# Design review of a minibinder against a DUF4760 protein

The target was a DUF4760 domain-containing protein from Pseudomonadota, possibly a single domain of a longer chain. Its binding site was almost entirely helical, with small and aliphatic side chains lying among charged ones.

Target sequence: MIDETKVTTEEYVAIYNATNAIFLGLLKEIRELSKKKPDAIMSAGKVSIINRVLEDLRLFLDKEPEGKFLDVLDDENLPQTSDSVLIMCQYETALKAFKNKYYRSYKIGQYASKQAWVTPEFLSEYQEYEEY

The starting design was a 94-residue helical minibinder: SLRRFKRAVARFRRAVESGAPEEEIEAAGDELVQAAIPLIFATEDESEEDLEIEEFIAAVGMFLGKLLGSGGPTQEEFEELMRRAERIIRRAEQ

Predicted starting complex, target first:
């Protein structure tokens, strides 16, 4: 019933839970800046802050097909705000794919379901249920 | 912006101190992060204030990660978050 090829780890789930909201907030701010000043050059300080968050996301996203081409912002030749949005949107797409792949519905009875992260710990509990 | 942050701090404090359900504490923490991030973009250069806000945001993220995991965050971690939030507010009002 559960596709075992779509299993992640508690560690990656913890990183996702700690970082996803921070990333989305940063992306929202950069989108707003890009609307006003798309050609403005990102400050080194802002690039540094963003890149620390992007590196945390890469810890688990680079193992996914959707994360194959993820890169951080250039901190030597600082990007324009519009280019920064394009790079960060790739992470947004990869994050959505990660959640869709690993945060799934499963049956807990004849007419009920719930969503959970699919990890080895989850599978051990769910396989006990499936013995019926 | 600062008004939103102050409201978010108050909401988060109430949720944790009242023992609200995890969903409510998580929602309050998410809003706290969303309210803090624009404060970083209020300055043109990286500064000690921006680094303090960034560290605060990371600490909120860690708190929420622990809330959803085994073990949970500690009272000491919560109190430190609140002290950091108060410092950010005080500096922004000066």
């Amino acid at each position: 019933m559960i596709d075992e090829t779509k299993v992640t780890t508690e560690e990656y789930v913890a990183i996702y839970n700690a970082t996803n909201a921070i990333f989305l907030g940063l992306l929202k701010e950069i989108r707003e800046l890009s609307k006003k000043k798309p050609d403005a050059i990102m400050s080194a300080g802002k690039v540094s802050i963003i890149n620390r968050v992007l590196e945390d996301l890469r810890l688990f996203l680079d193992k996914e097909p959707e994360g194959k081409f993820l890169d951080v912002l250039d901190d030597e030749n600082l990007p324009q705000t519009s280019d920064s949005v394009l790079i960060m949107c790739q992470y947004e797409t990869a994050l959505k794919a990660f959640k869709n792949k690993y945060y799934r519905s499963y049956k807990i009875g004849q007419y009920a379901s719930k969503q959970a992260w699919v990890t080895p710990e989850f599978l051990s509990e769910y396989q006990e249920y499936e013995e019926y | 912006s600062l008004r939103r942050f102050k409201r978010a701090v108050a909401r988060f404090r109430r949720a944790v101190e009242s023992g609200a359900p995890e969903e409510e504490i998580e929602a309050a923490g998410d809003e706290l992060v969303q309210a803090a991030i624009p404060l970083i973009f209020a300055t043109e250069d990286e500064s000690e204030e921006d680094l303090e806000i960034e560290e605060f945001i990371a600490a909120v993220g860690m708190f929420l990660g622990k809330l959803l995991g085994s073990g949970g965050p500690t009272q000491e971690e919560f109190e430190e978050l609140m002290r950091r939030a108060e410092r950010i507010i005080r500096r922004a009002e000066q």

All structures were computed, and every effect on binding came from calculation rather than experiment. Each mutant was made from the best design so far, called the template, and compared with it. Substitutions always refer to the binder.

## The helices facing target Ile22 and Arg52

E54R reversed the charge of binder Glu54, a helix 3 residue that lay against target Ile49 and formed a salt bridge with target Arg52. The mutant's predicted affinity was far lower than the template's. No reliable bound structure emerged, but trading an ion pair for two neighboring positive charges was a likely cause.

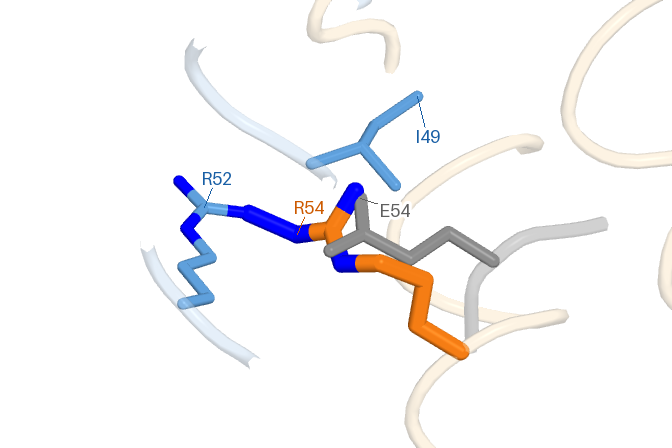
E54R is shown near target Ile49 and Arg52, with the old side chain gray, the new one orange and target residues blue. Here and below, any dashes link polar atoms that lie close in one sampled model; the text follows the consensus of the predictions, so the two can differ.

Q34V replaced Gln34 on binder helix 2, which hydrogen-bonded to the backbone of target Ala21. With valine introduced, the computed verdict was impaired binding. The mutant's placement was uncertain, though valine's short, nonpolar side chain could not have supplied that bond.

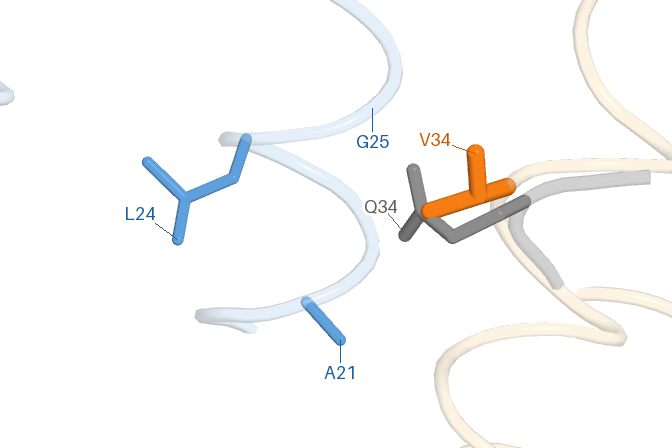
Q34V is shown beside target Ala21, Leu24 and Gly25.

I37N put a small amide in place of binder Ile37, which reached from helix 2 to target Ile22, Gly25 and Leu26. The modelled grip loosened greatly, and the complex had no dependable arrangement. A glycine leaves a hollow on a helix surface, and asparagine probably suited this one, with its hydrophobic walls, poorly.

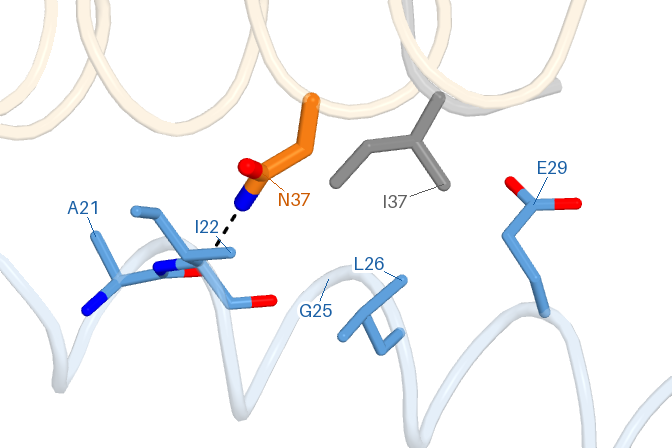
I37N is shown with target Ala21, Ile22, Gly25, Leu26 and Glu29.

E54H exchanged binder Glu54, the neighbor of target Ile49 and ionic partner of Arg52, for histidine. Predicted affinity seemed about the same, and the template was kept. Histidine rested against both target residues without a salt bridge. The ion pair therefore appeared dispensable, and the earlier arginine more likely suffered from its own charge or length.

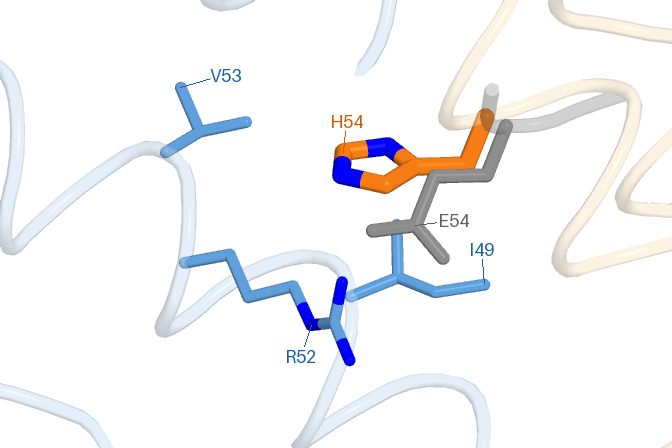
E54H is shown near target Ile49, Arg52 and Val53.

I37Q placed a longer amide where binder Ile37 met target Ile22, Gly25 and Leu26. The calculation indicated severely impaired binding and gave no trustworthy pose. Extra reach evidently did not make a polar group a substitute for isoleucine's hydrocarbon.

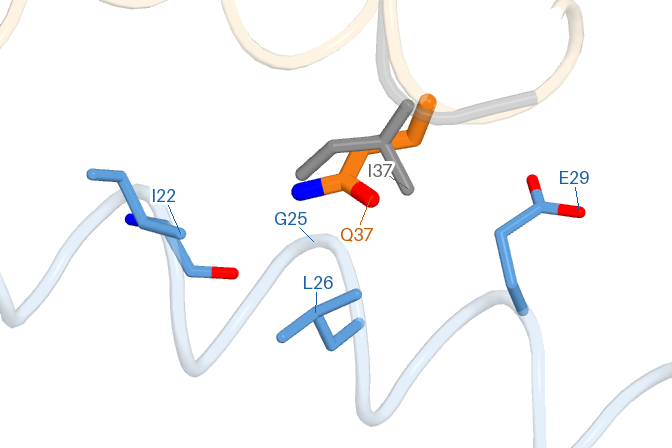
I37Q, laid onto the template's pose, is shown with target Ile22, Gly25, Leu26 and Glu29.

V33I added one carbon to Val33 on binder helix 2, which touched target Ile22. The predicted grip tightened, and this mutant became the template. Ile33 reached target Ala21 as well as Ile22, so fuller nonpolar packing probably accounted for the gain. A salt bridge between binder Asp50 and target Lys46 disappeared at the same time.

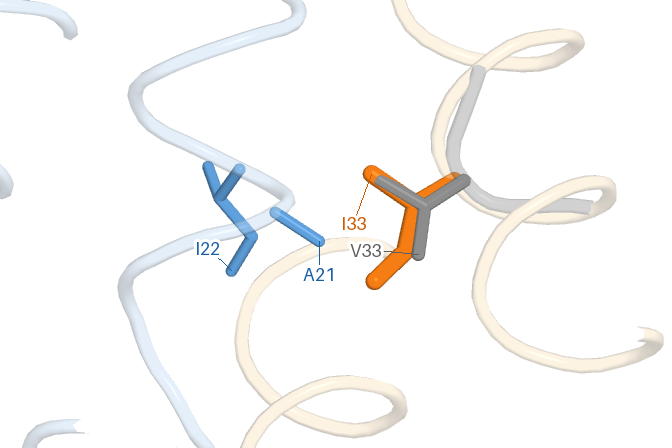
V33I is shown against target Ala21 and Ile22.

## The edge at target Asn17, and binder helix 4

G65E gave an acidic side chain to Gly65 on binder helix 3, which only grazed target Ala14, Asn17 and Ala18. Computed affinity was lower than the template's. Glu65 contacted target Ala14 and the binder's Asp50 bridge returned, but binder Leu68 lost target Asn17 and binder Ile37 lost a contact with target Glu29. The added bulk may have pushed closely spaced helices apart.

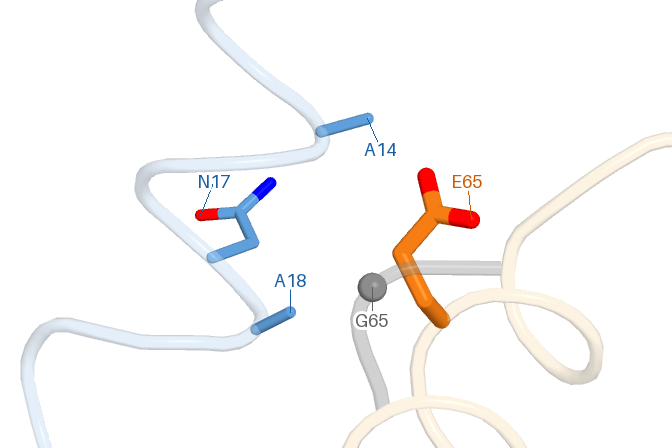
G65E is shown opposite target Ala14, Asn17 and Ala18.

L68E changed binder Leu68, which leaned on target Asn17 from a turn farther along helix 3. The predicted verdict was essentially no change in binding, so leucine stayed. Glutamate hydrogen-bonded to the same asparagine, suggesting that a polar contact served this edge about as well as a nonpolar one.

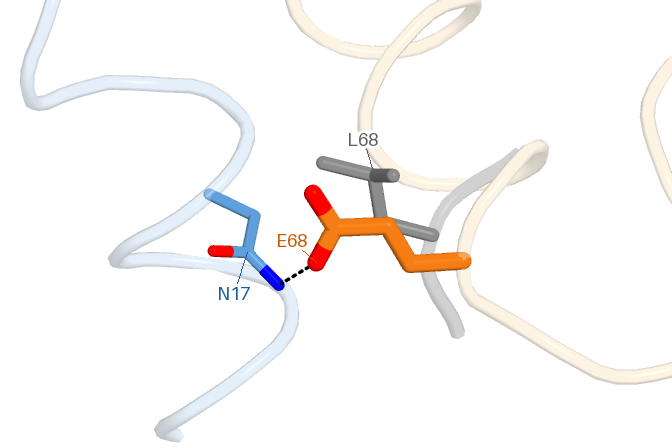
L68E is shown beside target Asn17.

R84M removed the charge of Arg84 on binder helix 4, which had no lasting contact with the target. The modelled grip tightened, making V33I+R84M the template. Methionine had no steady contact either. Elsewhere, target Lys46 regained its salt bridge with binder Asp50 and lost a hydrogen bond to the backbone of binder Thr43. These shifts did not clearly explain the gain, which may have arisen within the binder's own fold.

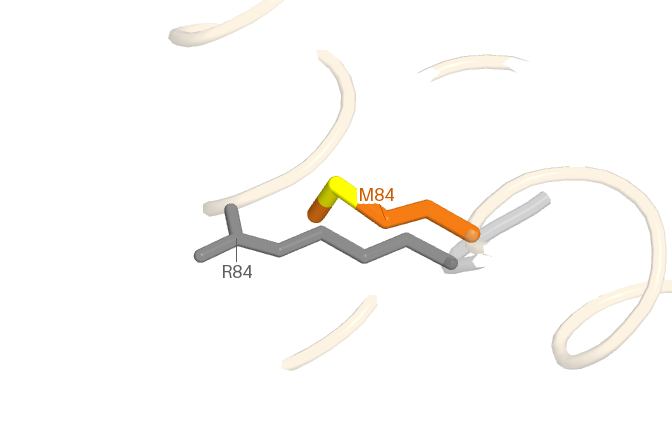
R84M is shown with no target residue close enough to be drawn.

## The binder loop and adjoining helix 2

D45E lengthened the binder's loop residue Asp45, which hydrogen-bonded to target Ser43 and the backbone of target Gly45 and paired with target Lys46. Predicted affinity appeared unchanged, and the substitution was not kept. Glutamate only brushed that lysine, and binder Asp50 also lost its bridge. Such polar contacts may have offered little net benefit because water competes for the same groups.

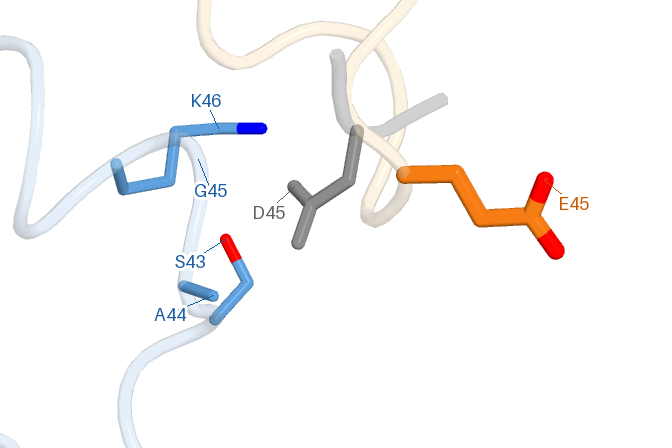
D45E is shown with target Ser43, Ala44, Gly45 and Lys46.

E46M altered the next residue in the binder's loop, Glu46, which made glancing contact with target Ala44 and Gly45. With methionine there, computed binding was about the same, and the template stood. Met46 settled against target Gly45 and Ile49, while target Lys46 lost its contacts with binder Ile40 and Asp50. The gains and losses may have cancelled.

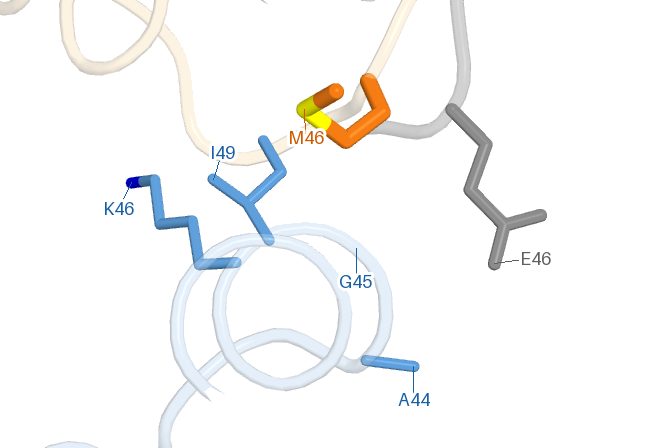
E46M is shown near target Ala44, Gly45, Lys46 and Ile49.

I37V trimmed one carbon from binder Ile37, which in this template touched target Ile22, Gly25, Leu26 and Glu29. The predicted grip loosened sharply, and the binder could not be placed with confidence. Since valine is also nonpolar and branched, the position seemed to require isoleucine's size and shape as well as its hydrophobicity.

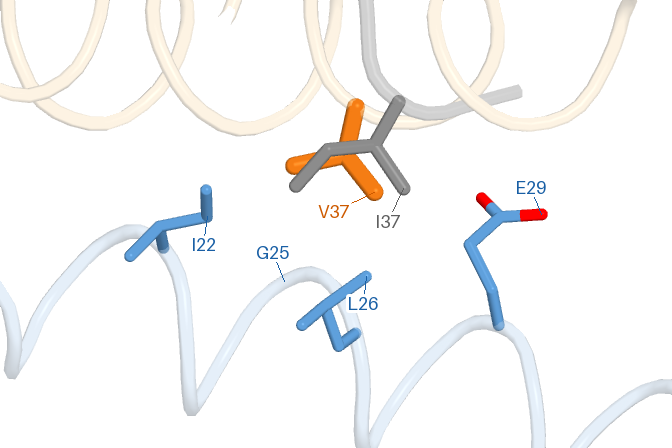
I37V is shown against target Ile22, Gly25, Leu26 and Glu29.

D45Q put a neutral amide in place of binder Asp45, the polar partner of target Ser43, Gly45 and Lys46. Modelled affinity roughly matched that of the template, which was retained. Glutamine made no persistent target contact, and binder Ile40 and Asp50 both lost target Lys46. In possible compensation, binder Phe41 reached target Leu33, and the backbone of binder Thr43 hydrogen-bonded to the lysine.

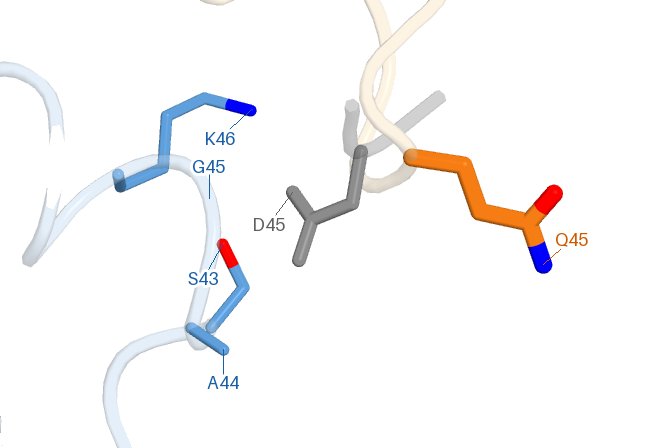
D45Q is shown beside target Ser43, Ala44, Gly45 and Lys46.

I37S introduced a small hydroxyl side chain where binder Ile37 covered target Gly25 and its neighbors. Binding was predicted to be greatly impaired, with no well-defined complex. Serine was both smaller and more polar than isoleucine, and presumably combined the drawbacks of valine and the amides.

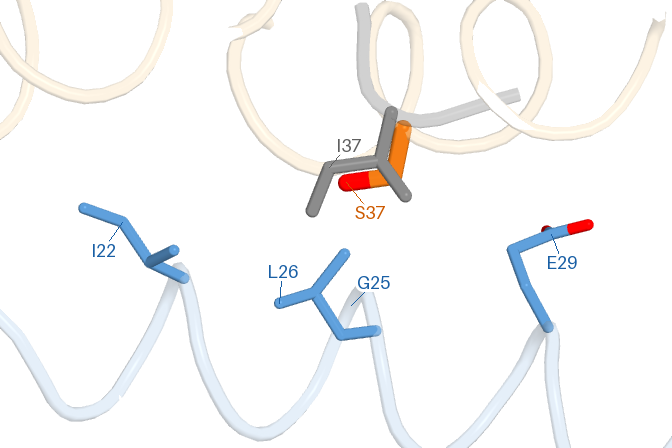
I37S is shown with target Ile22, Gly25, Leu26 and Glu29.

## The surfaces around target Lys46 and Ile22

I40D placed an acid on binder helix 2, where Ile40 lay against target Lys46. The computed grip loosened. Aspartate formed no salt bridge with the lysine and only skimmed target Ile49, while binder Asp50 lost its own bridge. Much of a lysine side chain is hydrocarbon, so nonpolar cover may have suited this spot better than a short side chain of opposite charge.

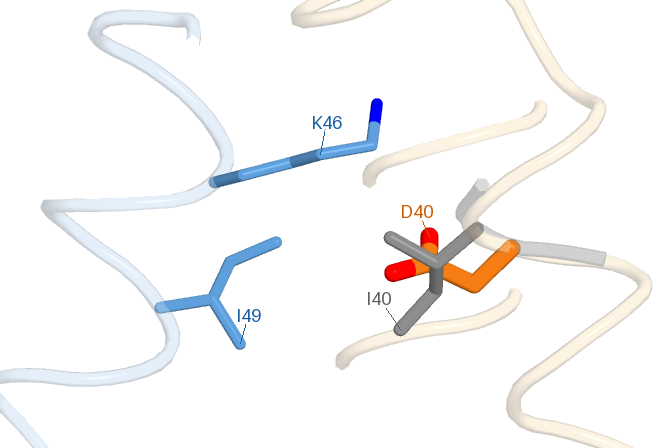
I40D is shown near target Lys46 and Ile49.

G61V added a branched side chain at Gly61 on binder helix 3, which lightly touched target Asn17, Ala18 and Ile22. Predicted affinity fell below the template's. Valine pressed on target Ala18, but binder Ile33 lost target Ala21 and Ile22, and binder Ile37 lost target Glu29. As at binder position 65, the new side chain probably acted as a wedge.

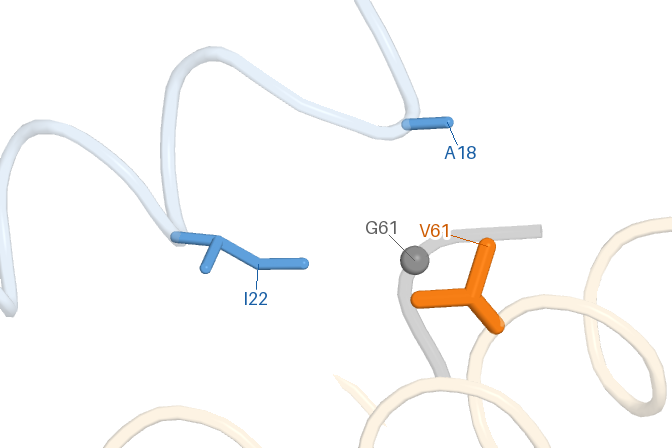
G61V is shown opposite target Ala18 and Ile22.

D45S shortened and neutralized binder Asp45, which bonded to target Ser43, Gly45 and Lys46. The computed verdict was little change in binding, and aspartate stayed. Serine scarcely reached the lysine, while binder Phe41 gained contact with target Leu33. Together with the glutamate and glutamine mutants, this suggested that the aspartate's polar network mattered less than its appearance implied.

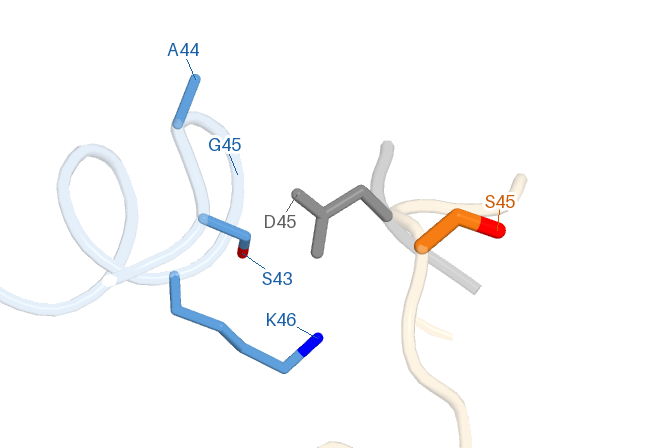
D45S is shown with target Ser43, Ala44, Gly45 and Lys46.

D50M replaced Asp50 on binder helix 3, the salt-bridge partner of target Lys46, with a flexible nonpolar residue. The predicted grip tightened greatly, and the substitution joined the template. Met50 lay across target Gly45, Lys46 and Ile49. Around it, binder Ile40, Phe41 and Asp45 gained packing against target Ile49, Leu33 and Ser43, respectively. Methionine probably completed a hydrophobic cluster worth more than an ion pair that had come and gone among earlier mutants.

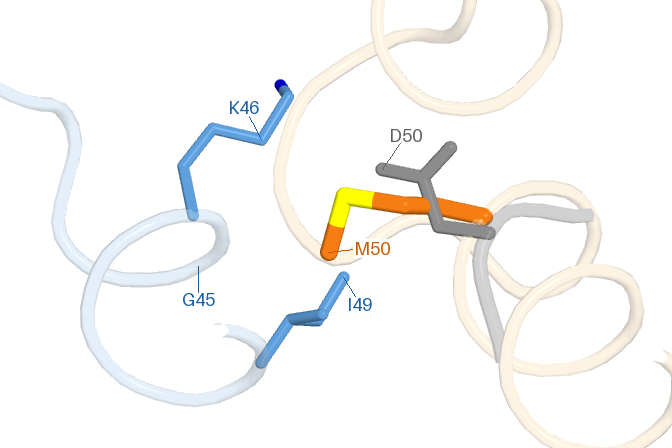
D50M is shown against target Gly45, Lys46 and Ile49.

I57K introduced a positive charge at Ile57 on binder helix 3, which contacted target Ile22. Expected affinity was far lower than the template's, and no convincing bound arrangement was found. Lysine likely disrupted nonpolar packing by bringing a charge into it, and repulsion from nearby target Arg52 may have added to the cost.

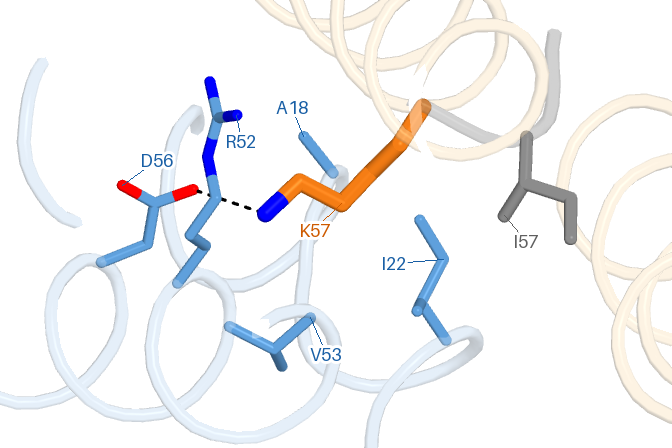
I57K is shown among target Ala18, Ile22, Arg52, Val53 and Asp56.

## The interface as a whole

The best design was V33I+D50M+R84M. It was predicted to bind far better than the start, and its interface was modelled with confidence.

Final sequence: SLRRFKRAVARFRRAVESGAPEEEIEAAGDELIQAAIPLIFATEDESEEMLEIEEFIAAVGMFLGKLLGSGGPTQEEFEELMRMAERIIRRAEQ

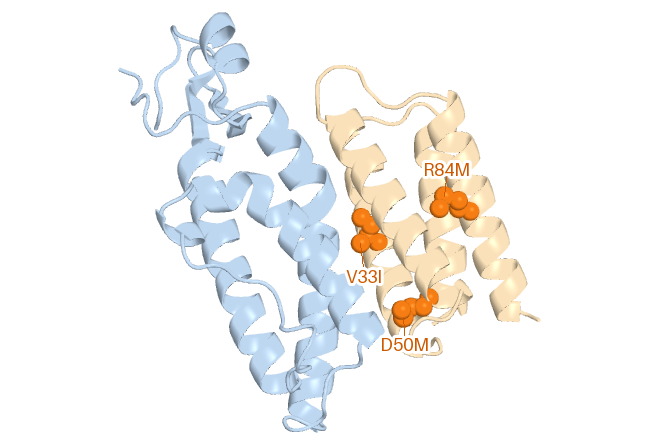
The whole final complex is shown with the target pale blue, the binder pale orange and the side chains changed by V33I+D50M+R84M as orange spheres.

The predictions favored closely fitted nonpolar side chains over two patches. At target Ala21, Ile22, Gly25 and Leu26, that meant isoleucine at binder positions 33, 37 and 57, with position 37 rejecting even valine. At target Gly45, Lys46 and Ile49, it meant binder Met50 and Ile40, each preferred to aspartate despite the neighboring lysine. Binder Phe41 spanned the two patches and Pro38 met target Glu29, but neither was varied.

Among the binder's polar contacts, the predictions favored keeping Gln34 for its hydrogen bond to the target backbone, and either glutamate or histidine at position 54. Binder positions 45, 46 and 68 tolerated the substitutions tried, and Met84 was preferred for reasons the interface did not reveal. The changes to avoid, by these predictions, were a smaller or polar residue at binder position 37, a positive charge at 54 or 57, and added bulk at Gly61 or Gly65, where the binder passed close to the target helix.